# Antibody Fv mutants against a cytochrome c domain-containing protein

Target, a cytochrome c domain-containing protein: MSGFATLCGRLAGAGVLAGLLLSSGPAGADAVALGRQVFLEQAEPRCGACHTLADAGTTGQVGPVLDELKPDAGRVKAAVQNGIGVMPAFEDLTPEQVEAVSAYVAAVAGKAR

Starting Fv, numbered sequentially along each chain: VH: QVQLKQSDAELVKPGASVKISCKASGYTSINFFMHWVKQKPEQGLDWIGYIFFESGKTKYNEKFKDKVTLTADKSSSTASMHLNSLTSEDSAVYFCKRAEYRGDYWGQGTTLTVSS VL: DILMTQSHKFMSTSVGDRVSITCKASQDVLDNLAWYQQKPGRSPKVLIYSASTRYTGVPDRFTGSGSGTDFTLTISNVQSEDLTDYFCQQSYKGRMTFGVGTKLELK

This is the structural model for those sequences.
């Protein structure tokens, strides 16, 4: 999610963004936006069909309420890749989609205090 | 209250096909997984696969993917398992089950007997 | 396939006892392990999921423990209705396999 780095090589414009590697960039915002899109639309079945997550506006009750569980990104990633309990593994998601949805859920579940 | 009612026992000949149905009642959402499980005496349980009722997305145990087709009919709240090219090895009790975080629901089982 | 081994097909116990049923996976399944009870002629009933979490309505005398490859279902204060079959199920990466079961019998 963070980290980019390099990203930054075709950053255009001004190319000479030397030292900007320390800054929050569009990549972070893009990853969160992608993660929300994966949660709502790209995963099949859609994550919100089974999970309640207030940030996404979903009320699914097949799985646990994510705002109460407050999983970290590693826990979300493990569940998505390996399955857990009644939740199957989502083998059709790309690694990029898995990282994005994991970061999204971890960032928004239960909201910061 | 969620209940799963399966179709009656079947006696069929080798080479035939059969459809085992599982009607769900007592719920307001179609967003659930329906799993199918085969049980033979003394051999334990085999997971066949699942169907997500809302979308029809399936996943099969590789062992069964050429034997079984899973379908769901939202209008009748019925999931079905079609078994083709039956042999005596298909004789078993077949269960549908719906698993959720707050509950686990099983059909009563359907006995399939394949006999010449 | 991940092989699930329950080393005892039969175990003898008495009402009021504490008994432990074991299940071993042929490879690491993390905590993707469930325990089921099945009475003769009936469908299975889940007791434990995620290795140690009781399903709603399951009495607290049923306790699951373990992770990785070695798992245990413990029944404290065994009741007469507990004298039936128990099996484990792994679901790592969405592919399920089951132990063949352990029958709990009256001593």
């Amino acid at each position: 999610m963070s980290g980019f780095a390099t990203l930054c090589g075709r950053l255009a414009g001004a190319g000479v963004l030397a030292g900007l590697l320390l800054s929050s960039g569009p990549a972070g915002a893009d990853a969160v936006a992608l993660g929300r899109q994966v949660f709502l639309e790209q995963a099949e079945p859609r994550c919100g069909a089974c999970h309640t997550l207030a940030d996404a506006g979903t009320t699914g009750q097949v799985g646990p309420v994510l705002d109460e569980l407050k999983p970290d990104a590693g826990r979300v990633k493990a569940a998505v890749q390996n399955g857990i309990g009644v939740m199957p593994a989502f083998e059709d998601l790309t690694p990029e989609q898995v990282e994005a949805v994991s970061a999204y859920v971890a960032a928004v579940a239960g909201k910061a205090r | 209250q969620v209940q799963l009612k399966q179709s009656d026992a079947e006696l069929v000949k080798p080479g035939a096909s059969v459809k085992i149905s599982c009607k769900a009642s007592g719920y307001t959402s179609i967003n659930f997984f329906m799993h199918w499980v085969k049980q033979k005496p003394e051999q334990g349980l085999d997971w066949i696969g699942y169907i997500f009722f809302e979308s029809g997305k399936t996943k099969y145990n590789e062992k069964f993917k050429d034997k079984v087709t899973l379908t769901a009919d939202k209008s009748s709240s019925t999931a079905s398992m079609h078994l083709n090219s039956l042999t005596s090895e298909d004789s078993a009790v077949y269960f549908c089950k719906r698993a959720e975080y707050r509950g686990d629901y099983w059909g009563q089982g359907t006995t399939l007997t394949v006999s010449s | 396939d991940i092989l699930m081994t329950q080393s005892h097909k039969f175990m003898s116990t008495s009402v009021g006892d504490r008994v432990s049923i074991t299940c071993k996976a042929s490879q690491d399944v993390l905590d993707n392990l469930a325990w089921y009870q099945q009475k003769p002629g009936r469908s299975p009933k889940v007791l434990i999921y995620s290795a140690s979490t009781r399903y709603t309505g399951v009495p607290d005398r049923f306790t699951g423990s373990g992770s990785g490859t070695d798992f245990t279902l413990t029944i404290s204060n065994v009741q007469s209705e507990d004298l039936t079959d128990y099996f484990c199920q792994q679901s790592y990466k969405g592919r399920m396999t089951f132990g063949v079961g352990t029958k709990l019998e009256l001593k």

All structures and binding outcomes here are computed predictions, and none has been measured in an assay.

## CDR-H1 and the target around A49

The first mutant combines H:N31->Y and H:A99->P (H: and L: mark the binder's heavy and light chains; unprefixed residues are the target's). Its predicted affinity falls below the baseline, which is the starting design. The new side chains keep the old partners, A49 for H:Y31 and V86 for H:P99, but L:N32 loses its hydrogen bond to the N82 backbone. Proline may constrain CDR-H3 unfavorably, though either mutation could be responsible.

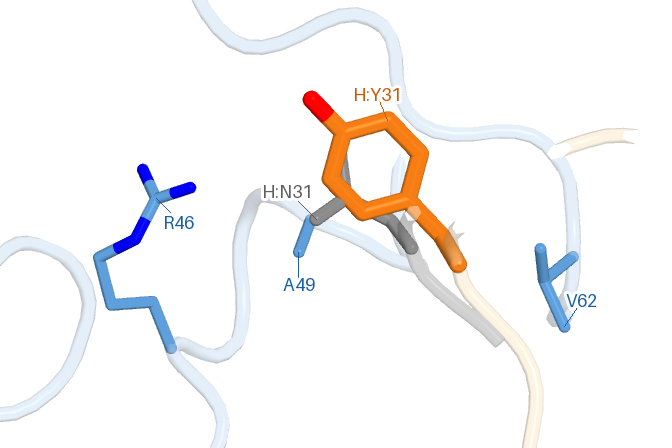
H:N31->Y near target R46, A49 and V62, with the old side chain gray, the new one orange and target residues blue. Dashes in these pictures mark polar contacts in a single prediction; some don't hold up in repeat predictions, and the text doesn't count them.

With H:N31->Y, H:F33->I and L:Y55->W, predicted binding is greatly diminished. The mutant has no reliable placement on the target. In the baseline, H:F33 lies against P45 and P88, while L:Y55 only grazes V86. Aromatic faces suit proline rings, so losing the phenylalanine is a plausible cause.

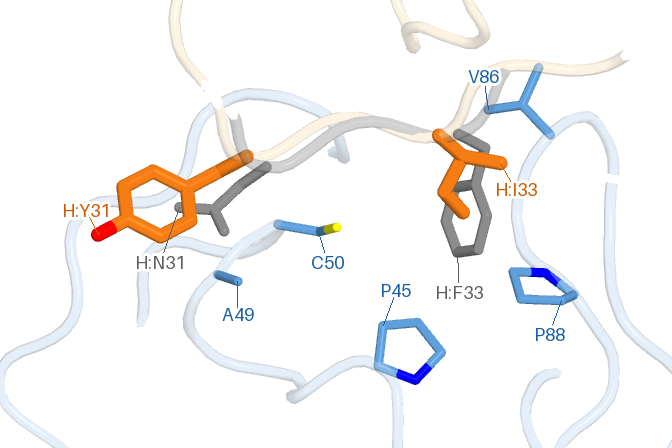
H:F33->I and H:N31->Y with target P45, A49, C50, V86 and P88.

The H:N31->F, L:K93->Y mutant has a far lower modelled affinity than the baseline. It too cannot be positioned with confidence. L:K93 in CDR-L3 normally rests against N82 and forms a main-chain hydrogen bond with it. Tyrosine could in principle keep that bond, but its ring may fit poorly there, as may a phenylalanine beside A49.

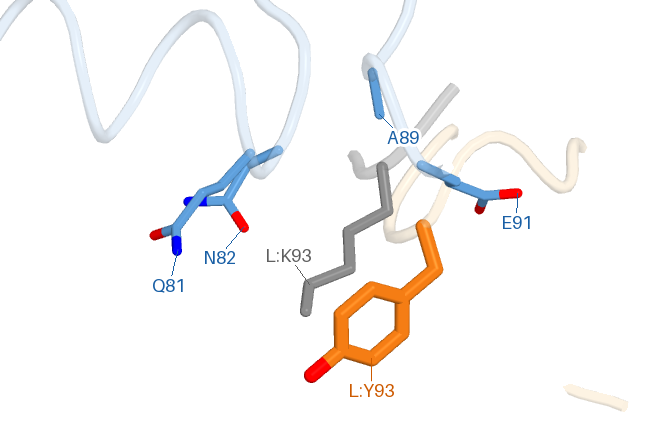
L:K93->Y with target Q81, N82, A89 and E91.

## CDR-H2 and CDR-L3

Predicted affinity goes up for H:N31->H, H:F52->W and H:E100->T, and this mutant becomes the baseline. H:F52 reached only P45, whereas the larger indole of H:W52 also covers A49 and C50. Nearby, H:E54 gains a salt bridge to R46. H:H31 and H:T100 keep their predecessors' contacts with A49 and V62, and the bond from L:N32 to N82 is lost. Broader nonpolar burial by the tryptophan is the likeliest explanation, although the mutations arrive together.

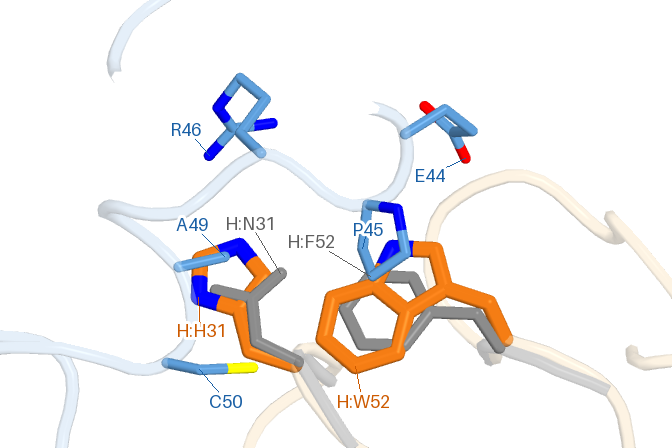
H:F52->W and H:N31->H with target E44, P45, R46, A49 and C50.

Once L:D31->H and L:Y92->K are made, the binder is expected to grip about as tightly as the baseline, which stays. Neither residue at L:31 makes lasting contact with the target. L:K92 only brushes N82, where tyrosine rested against it, and L:K93 loses its hydrogen bond to that asparagine's side chain. Both interactions appear dispensable here.

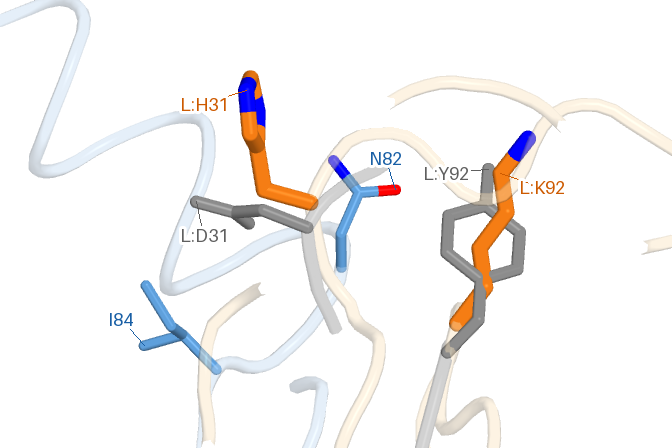
L:Y92->K and L:D31->H with target N82 and I84.

H:K59->H with L:Y92->N is predicted to make a worse binder. The salt bridge from H:K59 to E91 gives way to a glancing contact from the shorter, mostly uncharged histidine. L:N92 draws back from N82, and L:K93 loses its side-chain bond there, while L:G94 gains a main-chain one. Similar light-chain losses were tolerated in the previous mutant, which points toward the missing salt bridge.

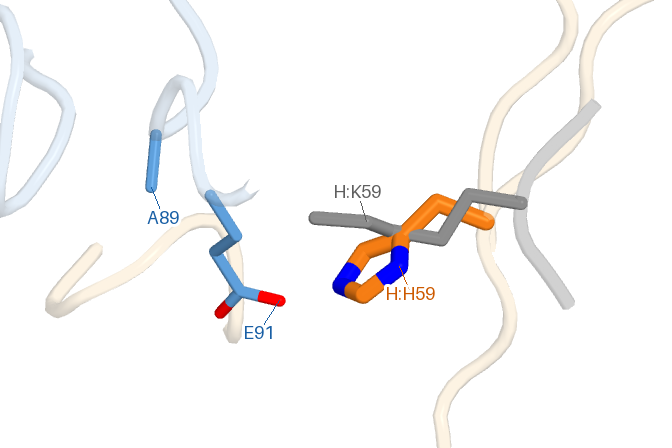
H:K59->H with target A89 and E91.

## The loops facing target P45, V62 and N82

The mutant carrying H:H31->N and H:F33->E has sharply decreased predicted affinity. No dependable bound structure emerges. Asparagine at H:31 was compatible with the starting complex, so suspicion falls on H:E33, which would put a carboxylate against the nonpolar rings of P45 and P88.

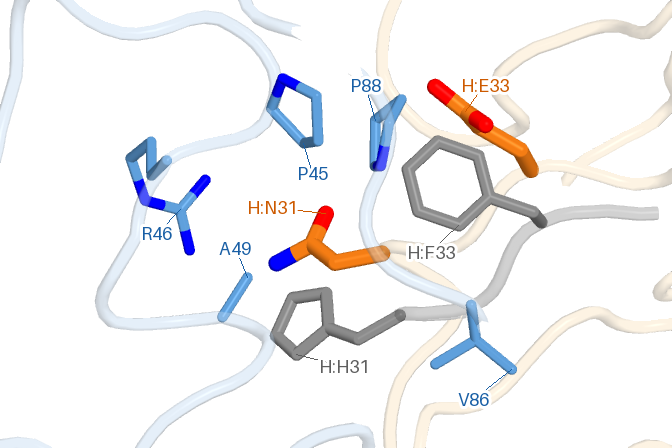
H:F33->E and H:H31->N, overlaid on the baseline pose, with target P45, R46, A49, V86 and P88.

In the presence of H:H31->M, H:T100->M and L:Y92->L, modelled binding is diminished. H:M31 trades histidine's steady contact with A49 for fleeting ones with R46, A49 and V62. H:M100 reaches Q61 as well as V62, and L:L92 still lies against N82. The looser fit at H:31 may outweigh the added reach in CDR-H3.

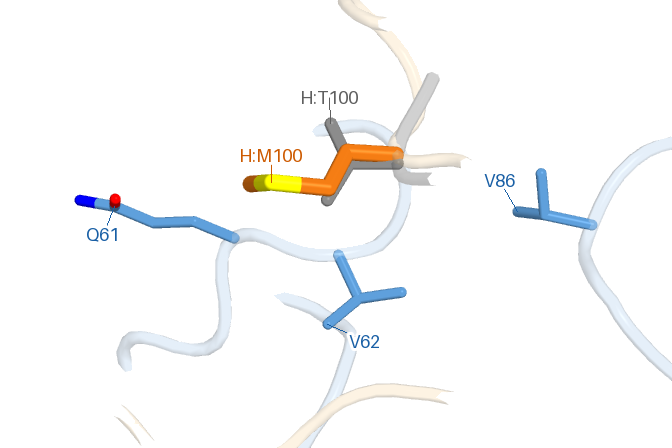
H:T100->M with target Q61, V62 and V86.

Compared with the baseline, the H:W52->F, H:T100->D mutant has a much lower computed affinity. Phenylalanine retains P45 but gives up A49 and C50, and the salt bridge between H:E54 and R46 disappears. H:D100 still sits against V62. This undoes the contacts that arrived with tryptophan, suggesting that the larger ring also helps position H:E54.

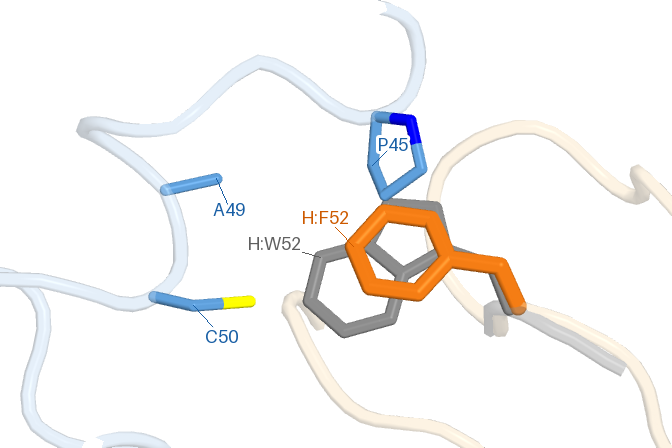
H:W52->F, with the baseline binder overlaid on the new pose, beside target P45, A49 and C50.

Predicted affinity drops steeply for H:W52->N with L:K93->L. The complex cannot be modelled with confidence. A small polar asparagine is unlikely to replace the indole over P45, A49 and C50. Leucine, meanwhile, has no polar group to sustain a side chain's share of the hydrogen bonds that L:K93 makes to N82 and the Q81 backbone. Either loss could matter.

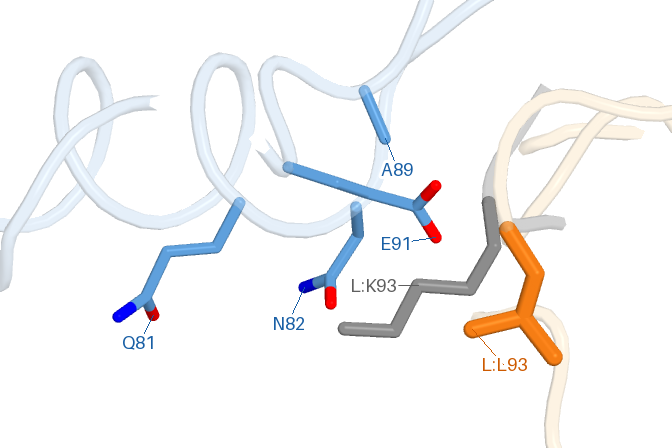
L:K93->L, overlaid on the baseline pose, with target Q81, N82, A89 and E91.

After H:T100->D and L:Y92->F, the expected grip is about the same, and the baseline is kept. H:D100 stays against V62 and L:F92 against N82, so the tyrosine hydroxyl seems unnecessary. Because aspartate is tolerated here, the earlier large drop with H:W52->F and H:T100->D probably comes mainly from losing the tryptophan.

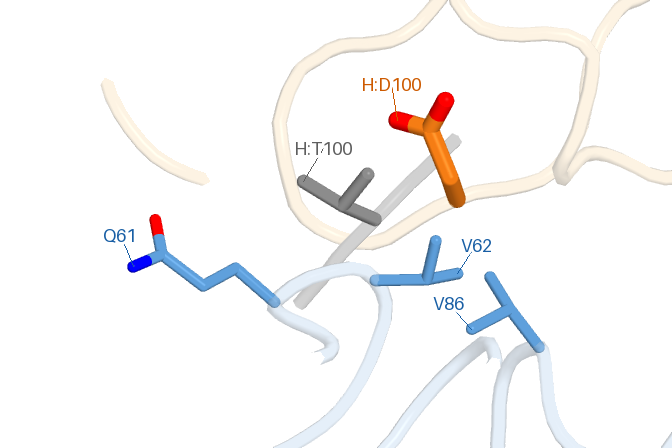
H:T100->D with target Q61, V62 and V86.

H:W52->G together with H:E54->D gives a far worse predicted binder. Its position on the target is unresolved. Glycine removes the whole ring that covers P45, A49 and C50, and aspartate shortens the side chain that reaches R46. The result fits the other replacements of H:W52, but leaves the effect of H:D54 alone unknown.

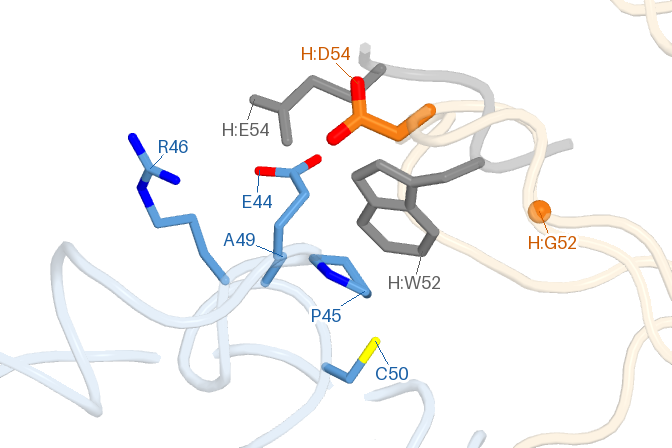
H:W52->G and H:E54->D with target E44, P45, R46, A49 and C50.

## The edges at target N82 and D92

Introducing L:L30->I, L:S91->K and L:Y92->G lowers predicted affinity. The binder shifts on the target. L:K91 settles against G85, which serine only skimmed, but L:I30 loses leucine's contact with N82 and L:G92 hardly reaches it. L:K93 loses both its main-chain and side-chain bonds to N82. The long lysine or the flexible glycine may displace CDR-L3 from this edge.

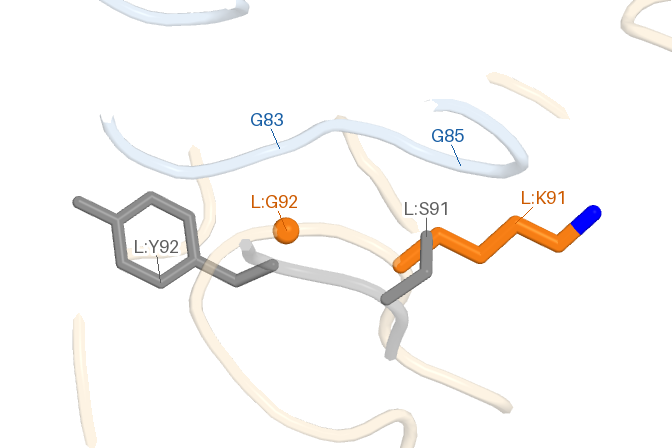
L:S91->K and L:Y92->G, with the baseline binder overlaid on the new pose, beside target G83 and G85.

With H:K57->F and L:R95->Q, computed binding is much weaker. No trustworthy pose is found. In the baseline, H:K57 lies along E44, hydrogen bonds to its backbone and forms a salt bridge with D92, while L:R95 is only marginally in touch with E91. Both mutations remove positive charge facing acidic residues, and the more engaged lysine is probably the greater loss.

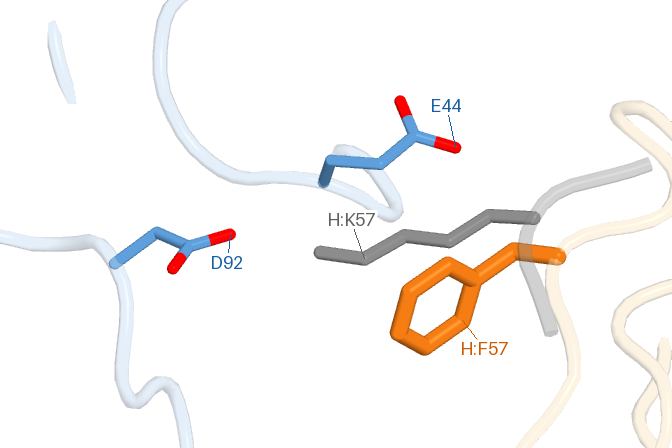
H:K57->F with target E44 and D92.

## CDR-H2 beside target P88 and E44

The H:Y50->W, H:G103->S mutant has a higher predicted affinity and becomes the baseline. H:W50 rests against P88 as tyrosine did, and L:N32 regains its hydrogen bond to the N82 backbone. Neither residue at H:103 steadily contacts the target. The indole may cover the proline better, or serine may steady CDR-H3, but the contacts do not settle which.

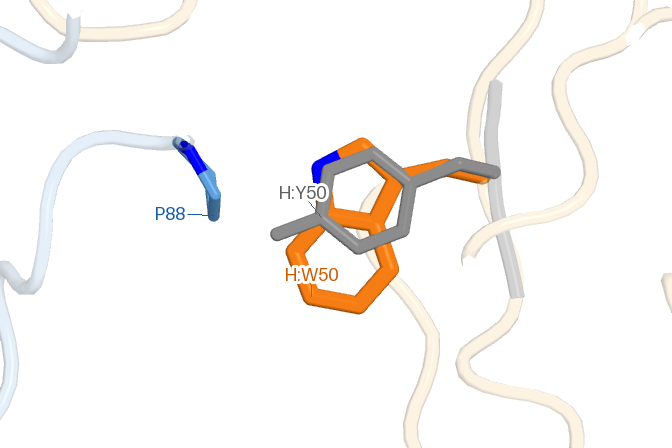
H:Y50->W with target P88.

Predicted affinity stays about the same for H:S55->T, H:D104->E and L:Y55->H, so these mutations are not carried forward. H:T55 keeps serine's hydrogen bond to E44 and adds close packing there. H:104 remains away from the target, and L:H55 loses a faint contact with V86. L:Y92 gains a hydrogen bond to N82 as L:N32 loses its own, so these small changes may cancel.

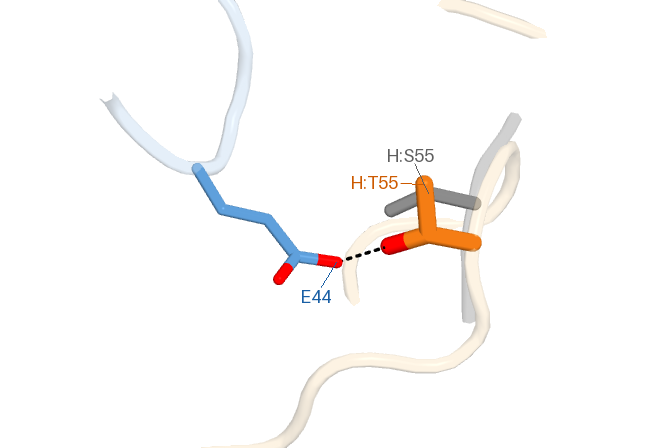
H:S55->T, with the baseline binder overlaid on the new pose, beside target E44.

## The resulting interface

The best design carries H:N31->H, H:Y50->W, H:F52->W, H:E100->T and H:G103->S. It is predicted to bind far better than the starting Fv, and its interface is modelled with moderate confidence.

Final sequence: VH: QVQLKQSDAELVKPGASVKISCKASGYTSIHFFMHWVKQKPEQGLDWIGWIWFESGKTKYNEKFKDKVTLTADKSSSTASMHLNSLTSEDSAVYFCKRATYRSDYWGQGTTLTVSS VL: DILMTQSHKFMSTSVGDRVSITCKASQDVLDNLAWYQQKPGRSPKVLIYSASTRYTGVPDRFTGSGSGTDFTLTISNVQSEDLTDYFCQQSYKGRMTFGVGTKLELK

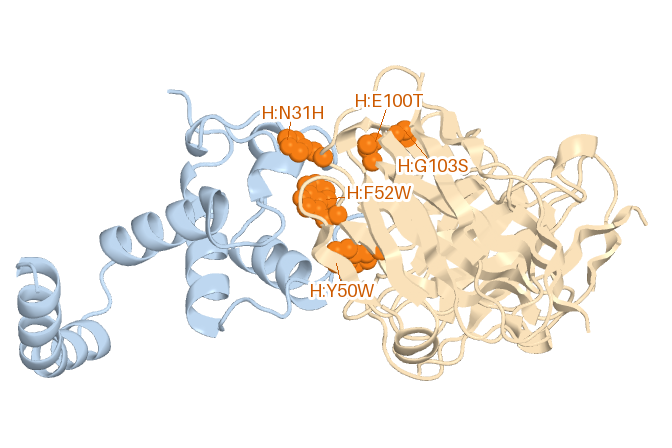
The final complex, with the target pale blue, the binder pale orange and side chains that differ from the start shown as orange spheres.

The predictions favor an aromatic center against the target's prolines: H:W52 over P45, A49 and C50, H:F33 against P45 and P88, and H:W50 against P88. The evidence is strongest for H:W52, though no mutation is tested alone. Histidine suits H:31 beside A49, where tyrosine, phenylalanine and methionine appear only in mutants predicted to be worse.

Around that center they favor complementary charge and hydrogen bonding, with H:E54 facing R46, H:K57 facing E44 and D92, H:K59 facing E91, and a small hydroxyl side chain at H:55 for E44. H:T100 and H:Y101 hold the V62 loop, the latter through a main-chain bond and packing against G63 and P64. L:N32 and L:K93 supply polar partners for the N82 region.

There appears to be some freedom at H:100, which tolerates aspartate, and at L:92, which tolerates lysine or phenylalanine. The predictions argue against shrinking H:W52, replacing H:F33 with an aliphatic or acidic residue, removing the lysines at H:57, H:59 or L:93, and pulling CDR-L3 away from N82.